The binder covers a surface where helix, strand and loop meet on an Lrp/AsnC family transcriptional regulator from Kordiimonas. It is a 64-residue minibinder that initially makes contact mainly through its first helix.

Target sequence: MSSGDSIDNKILALLRENARMPLTEISKRINRSRTAVQARIHKLETTGVIKGYTILQTPYESDQITAIITVYLHERLSPEGVVDELKQLPEIRTCYQVSGDADLVIEIAQVAHDRIQEICKMLWDHENVRLTETVFIMNSLINN

Starting binder: HPSPSEKKALRKQMTYEIFNVEYDVGMEVINNPGLSEEETEAALSKAAQTKAEIKAKYEALRAQ

Here is the predicted structure of the unmutated complex.
């Protein structure tokens, strides 16, 4: 962002603090007309700088990430077969290819013991999977 | 003495047993938010010891 966009940055900061902040309040805080603020917000929306608005809510139980599976591959630079199978599973929230000793880190929304065990067995049956390790999330200490 | 296919089966069974230990301790802590820090530490320590015993068992079976 350039120095010419400093007003836009101030608007974005206020909306991050309170997305429901009235135009009159934003206008007051940045010392600009309501019309100027409204036009800038509209431009931020139409150009995709503001992709949308959402809420923070208490997570649904089925949406919580409750398990992490670490995967070690025989062919670490060829994860595609394993990843393609993981894509078919709605419980897989995220799969990261990582540096270090492990090769993939998978975040799972927990549903049931048998289902998580099924996913682990699928991984173990894959010819490129050497080893998996699973831990369960006891507590989410930072949840922004 | 174990064949390659028997070694793979042992590894799979070890992973299954370790998964169950992790699942049980995870659910104990998750489903009981009133556990004290002392109770939580004890549960985690017991799970770690159980996993170590499982790994040692399967390492011995694979080495025979």

All structures here are computed, and each change in binding is a model's estimate of the interface rather than a measurement. Substitutions are always in the binder, and each mutant is compared with the parent sequence, the best design so far.

## Mutant 1

What does Arg11Val + Glu22Val do?

Prediction: The pair is tolerated, and the parent sequence stays. Val11 only grazes target Arg130, as arginine did, and Val22 takes over glutamate's packing against target Phe136. Neither charge seems important in this pose.

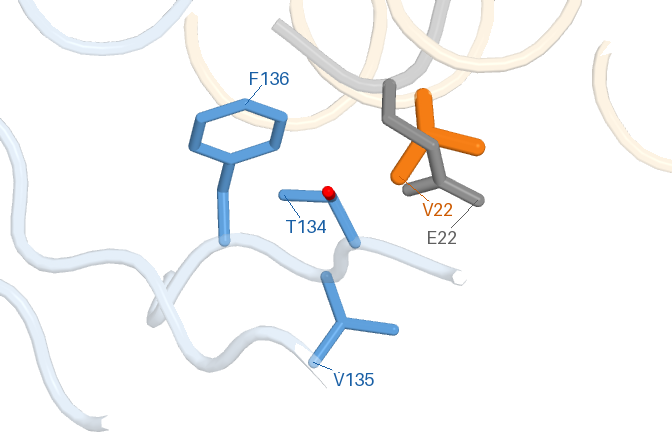
Glu22Val beside target Thr134, Val135 and Phe136, with the old side chain gray, the new one orange and target residues blue. Dashes in these pictures mark polar contacts in a single prediction; a bond that most other predictions lack is treated as absent in the text.

## Mutant 2

How does Thr15Asn fare?

Prediction: It is strongly advantageous and becomes the parent sequence. Threonine only packed against target Trp124. Asparagine keeps that contact, adds Leu131 and hydrogen-bonds to the target backbone at Arg130 and Thr132. Its amide can both donate and accept, which probably suits this strand. Binder Glu22 also trades target Phe136 for Glu133 and a backbone hydrogen bond at Thr134.

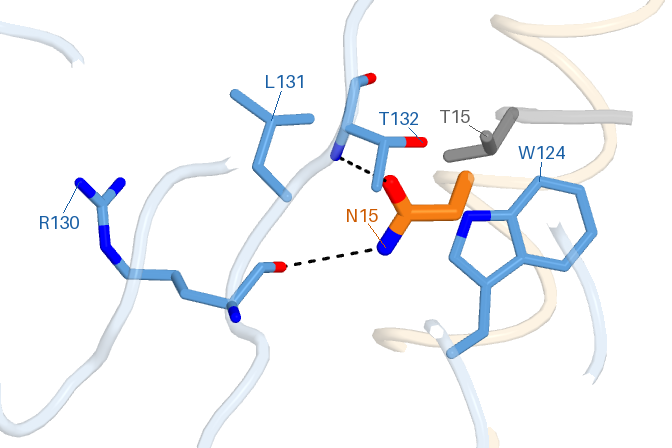
Thr15Asn with target Trp124, Arg130, Leu131 and Thr132.

## Mutant 3

What follows from Phe19Thr + Val29Gln?

Prediction: The combination is damaging. Phe19 lay against target His113, Ile116, Gln117, Cys120 and Trp124, whereas threonine reaches only Trp124. Gln29 still touches target Met138, so losing the ring is the likelier cause.

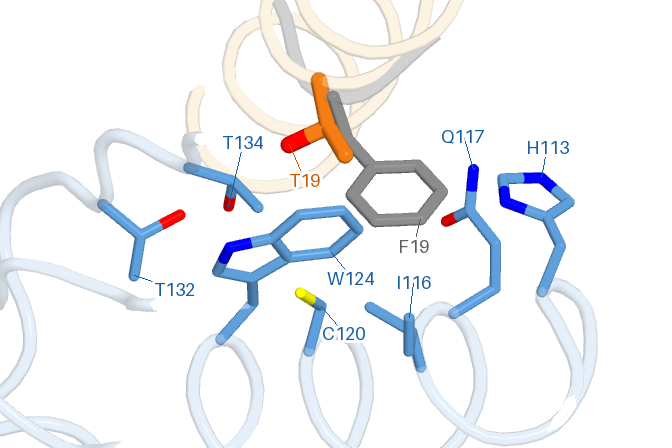
Phe19Thr with target His113, Ile116, Gln117, Cys120 and Trp124.

## Mutant 4

What is the effect of Glu22Met?

Prediction: This substitution is severely damaging. Methionine packs against target Phe136 but cannot reproduce glutamate's hydrogen bond to the Thr134 backbone. The pose shifts, and binder Asn15 loses its bond to target Arg130. Valine was tolerated here earlier, so Glu22 may matter only in the arrangement that came with Asn15.

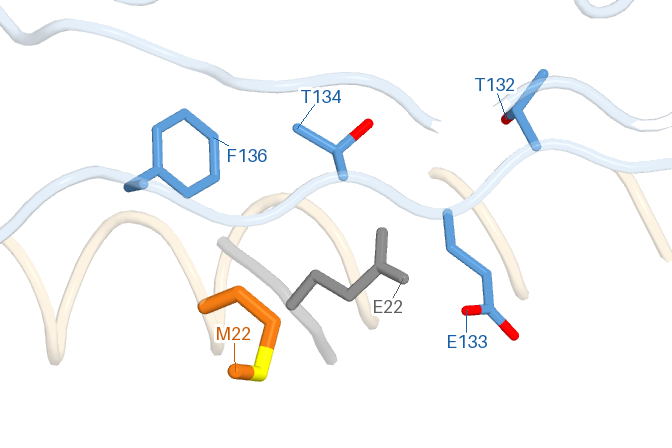
Glu22Met with target Glu133, Thr134 and Phe136.

## Mutant 5

How does Asn15Gln + Glu22Ser + Gly26Ala compare?

Prediction: Together they are damaging. The longer Gln15 keeps the backbone bond to target Thr132 but misses Arg130. Ser22 gives up the Thr134 bond, and Ala26 merely brushes the target. Either lost bond could contribute.

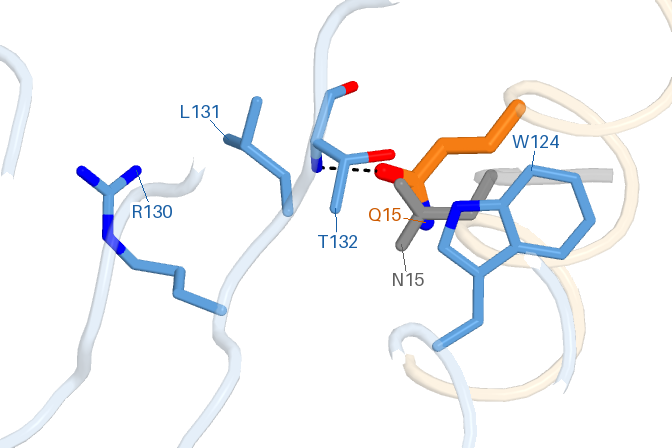
Asn15Gln with target Trp124, Arg130, Leu131 and Thr132.

## Mutant 6

What happens with Lys8Arg + Tyr16Trp?

Prediction: Both are tolerated together, though neither is carried forward. Arg8 loses lysine's salt bridge to target Glu127, while Trp16 extends its packing from target Trp124 to Gln117 and Lys121. The effects may cancel, or both may be minor.

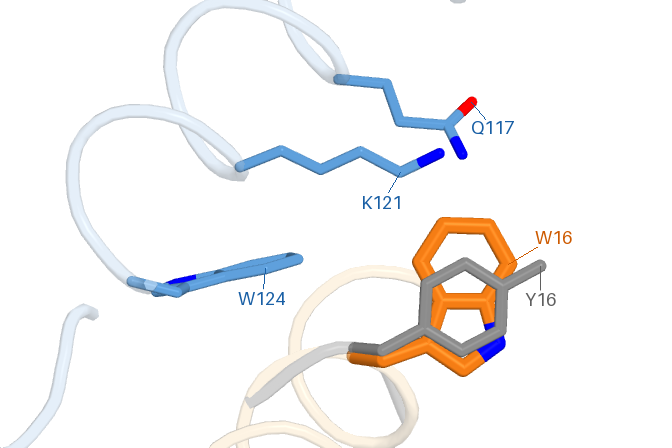
Tyr16Trp with target Gln117, Lys121 and Trp124.

## Mutant 7

What does Lys8Tyr + Phe19Thr + Ile30Leu do?

Prediction: The set is severely damaging, and the model cannot place the binder reliably. The old residues touched target Glu127, the helix around Cys120, and Phe136 to Met138, respectively. Thr19 recurs from mutant 3 and is a suspect, but no new contacts can be read.

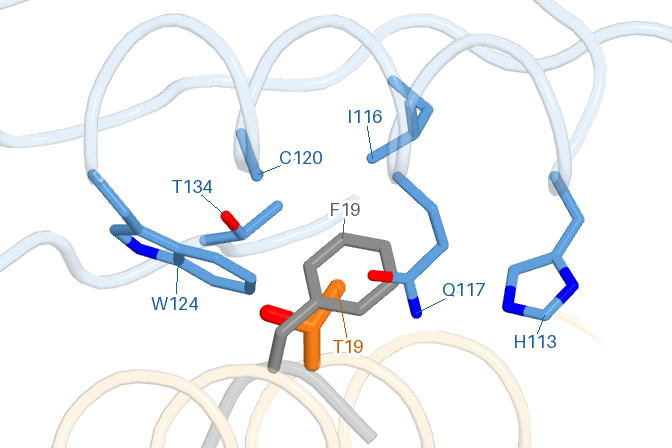
Phe19Thr with target His113, Gln117, Cys120 and Trp124.

## Mutant 8

How does Asn15Gln + Ile18Lys + Phe19Gln fare?

Prediction: This mutant is severely damaging. Gln15 again misses the target Arg130 backbone, and Lys18 loses isoleucine's faint contact. Gln19 leaves the target helix for Thr134 and Phe136, while binder Glu22 loses its backbone bond. Disturbing several anchors at once probably explains the size of the loss.

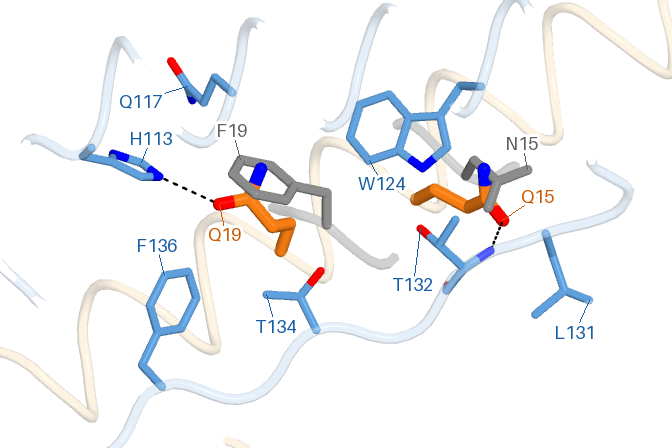
Phe19Gln and Asn15Gln with target Trp124, Leu131, Thr132, Thr134 and Phe136.

## Mutant 9

What comes of Tyr16Glu + Phe19Trp + Tyr23Phe?

Prediction: The trio is advantageous and becomes the parent sequence. Glu16 keeps tyrosine's contact with target Trp124 and adds a salt bridge to Lys121. Trp19 gives up target His113 and Ile116 but spans from Gln117, Cys120 and Trp124 to Phe136, plausibly a good use of its broader ring. Phe23 packs against target His113 and Phe136 as tyrosine did. The credit cannot be divided.

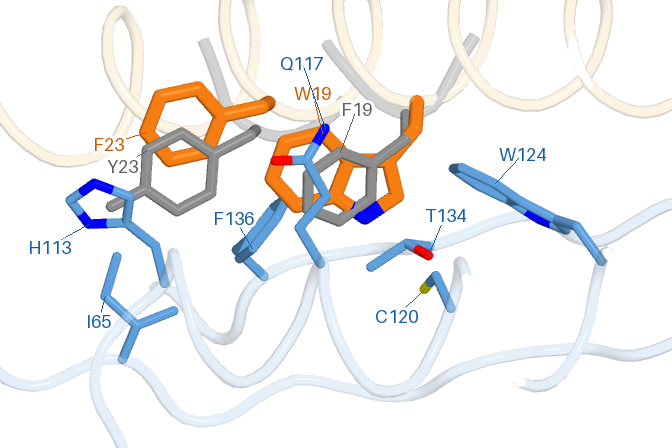
Phe19Trp and Tyr23Phe with target His113, Gln117, Cys120, Trp124 and Phe136.

## Mutant 10

What about Trp19Tyr + Glu22Ser + Phe23Leu?

Prediction: These substitutions are damaging, although the contacts do not clearly show why. Tyr19 keeps tryptophan's partners and adds a backbone hydrogen bond to target His113. Ser22 retains the target Thr134 bond but loses Glu133, and Leu23 touches the same residues as phenylalanine. Smaller side chains may simply fill the interface less well.

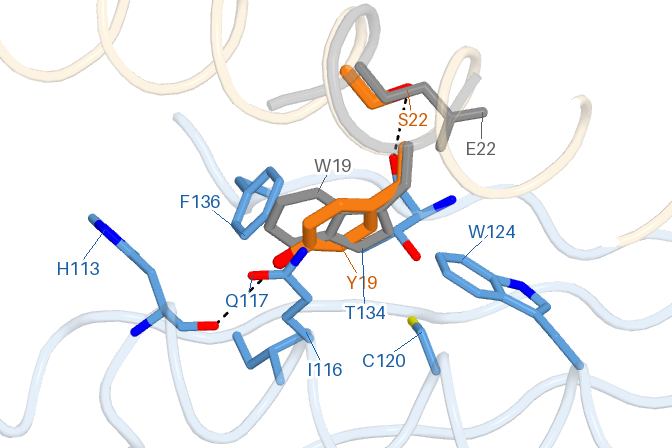
Trp19Tyr and Glu22Ser with target His113, Cys120, Trp124, Thr134 and Phe136.

## Mutant 11

What does Lys8His + Arg11Tyr do?

Prediction: The pair is advantageous, giving a new parent sequence. His8 keeps the backbone bond that lysine now made to target Asp125, adds one to Trp124 and packs against Glu127. Tyr11 loses arginine's backbone bond to target Val129 but lies against His74 as well as Arg130. Removing a positive charge beside Arg130 may help, though either substitution could carry the gain.

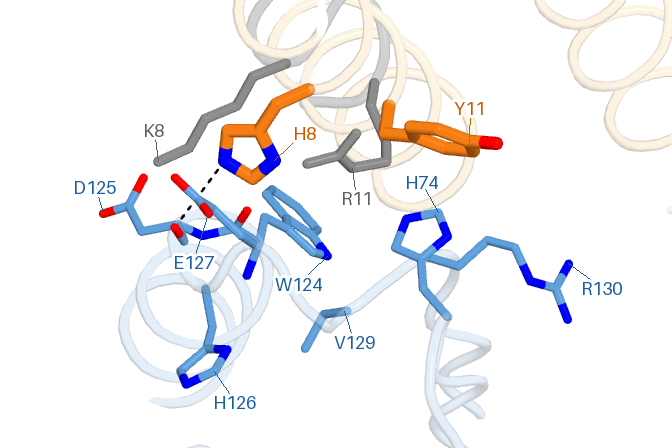
Lys8His and Arg11Tyr with target His74, Trp124, Asp125, Glu127 and Arg130.

## Mutant 12

How does Tyr11Glu + Met14Val + Lys51Gln compare?

Prediction: The change is damaging. Glu11 still touches target Arg130 but replaces ring packing on His74 with a hydrogen bond. Val14 and Gln51 lose contacts that were only faint, which points tentatively to the missing ring.

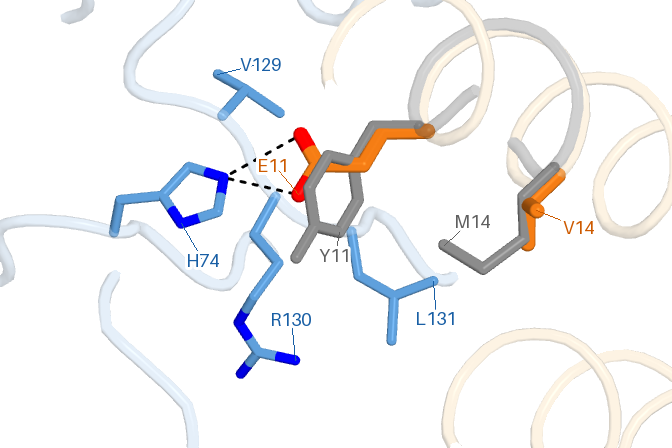
Tyr11Glu and Met14Val with target His74, Arg130 and Leu131.

## Mutant 13

What follows from Thr50Lys + Lys55Ile, in the second helix?

Prediction: They are tolerated but not kept. Position 50 has no lasting target contact either way. Ile55 loses lysine's packing on target Leu131 and its salt bridge to Glu133, so these appear dispensable.

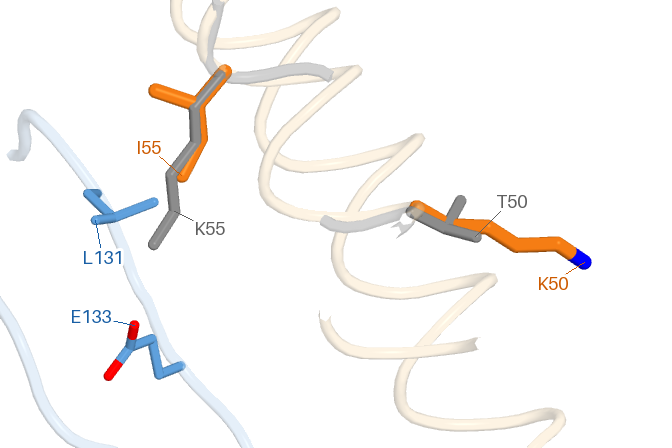
Lys55Ile and Thr50Lys with target Leu131 and Glu133.

## Mutant 14

What happens with Glu16Lys + Trp19Phe + Lys46Glu?

Prediction: This set is tolerated, leaving the parent sequence in place. Lys16 packs against target Trp124 just as glutamate did, and the Lys121 salt bridge was already absent from the current parent's model. Phe19 covers tryptophan's partners plus target Thr134, while position 46 stays out of contact. Neither a negative charge at 16 nor tryptophan at 19 seems essential.

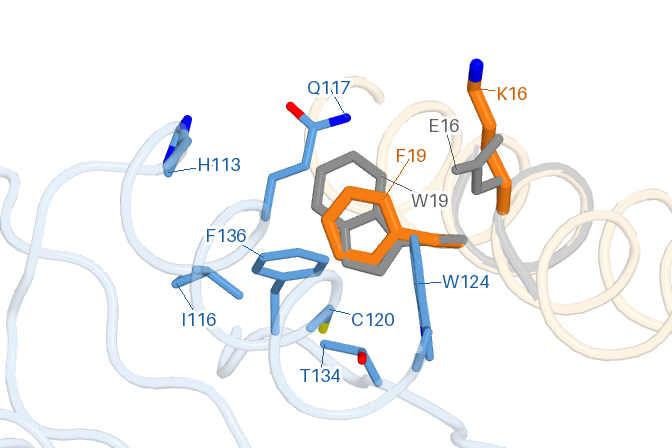
Trp19Phe and Glu16Lys with target Gln117, Cys120, Trp124, Thr134 and Phe136.

## Mutant 15

How does Pro4Glu + Leu44Phe fare?

Prediction: The pair is tolerated and is not carried forward. Position 4 stays clear of the target, and Phe44 gains only a glancing contact with target Met138, apparently too little to matter.

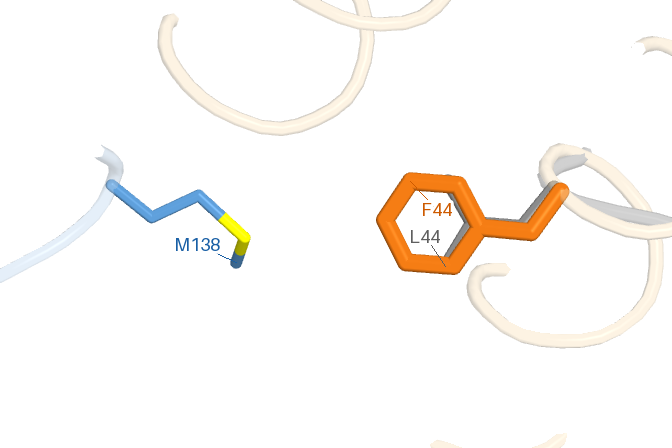
Leu44Phe beside target Met138.

## Mutant 16

What is the effect of Asn15Val + Met27Gln?

Prediction: The result is severely damaging, with no trustworthy placement of the binder. Valine's side chain cannot make asparagine's hydrogen bonds to the target strand, and polar glutamine replaces a methionine that packed on target Phe136. Mutant 2 makes position 15 the stronger suspect, though both may contribute.

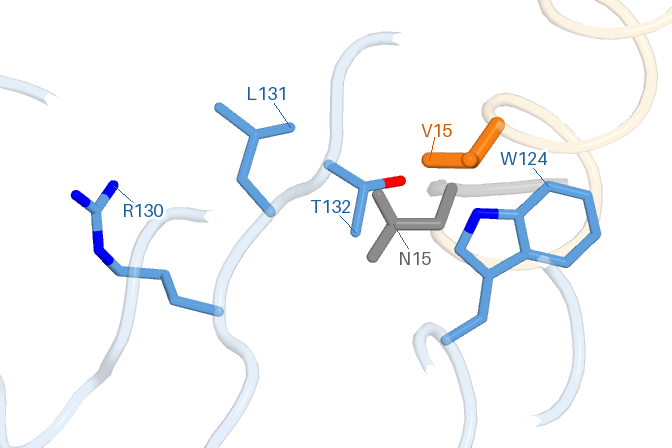
Asn15Val with target Trp124, Arg130, Leu131 and Thr132.

## What the target wants

The best design is mutant 11, carrying Lys8His + Arg11Tyr + Thr15Asn + Tyr16Glu + Phe19Trp + Tyr23Phe. It is predicted to bind far better than the starting binder, with a confidently modelled interface.

Final binder: HPSPSEKHALYKQMNEEIWNVEFDVGMEVINNPGLSEEETEAALSKAAQTKAEIKAKYEALRAQ

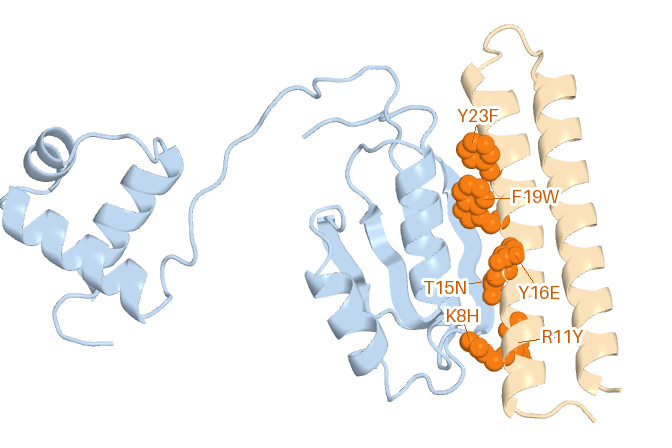
The final complex, with the target pale blue, the binder pale orange and side chains that differ from the start as orange spheres.

The predictions favor a first helix that hydrogen-bonds to the target's strand backbone, through Asn15 to Arg130 and Thr132 and through Glu22 to Thr134. These binder positions have the clearest evidence, since each was changed alone.

They also favor an aromatic ring at binder position 19, tryptophan or phenylalanine, against target Cys120 and Trp124. Binder His8 and Tyr11 are favored as a pair, by the target's Asp125 and His74 respectively. Binder Phe23, Met27, Val29 and Ile30 supply nonpolar packing around target Phe136 and Met138, though their individual worth is untested. Binder position 16 and the tested sites in the second helix appear permissive.

The predictions argue against methionine at 22 and, from combined substitutions only, against glutamine or valine at 15, serine at 22, and threonine or glutamine at 19.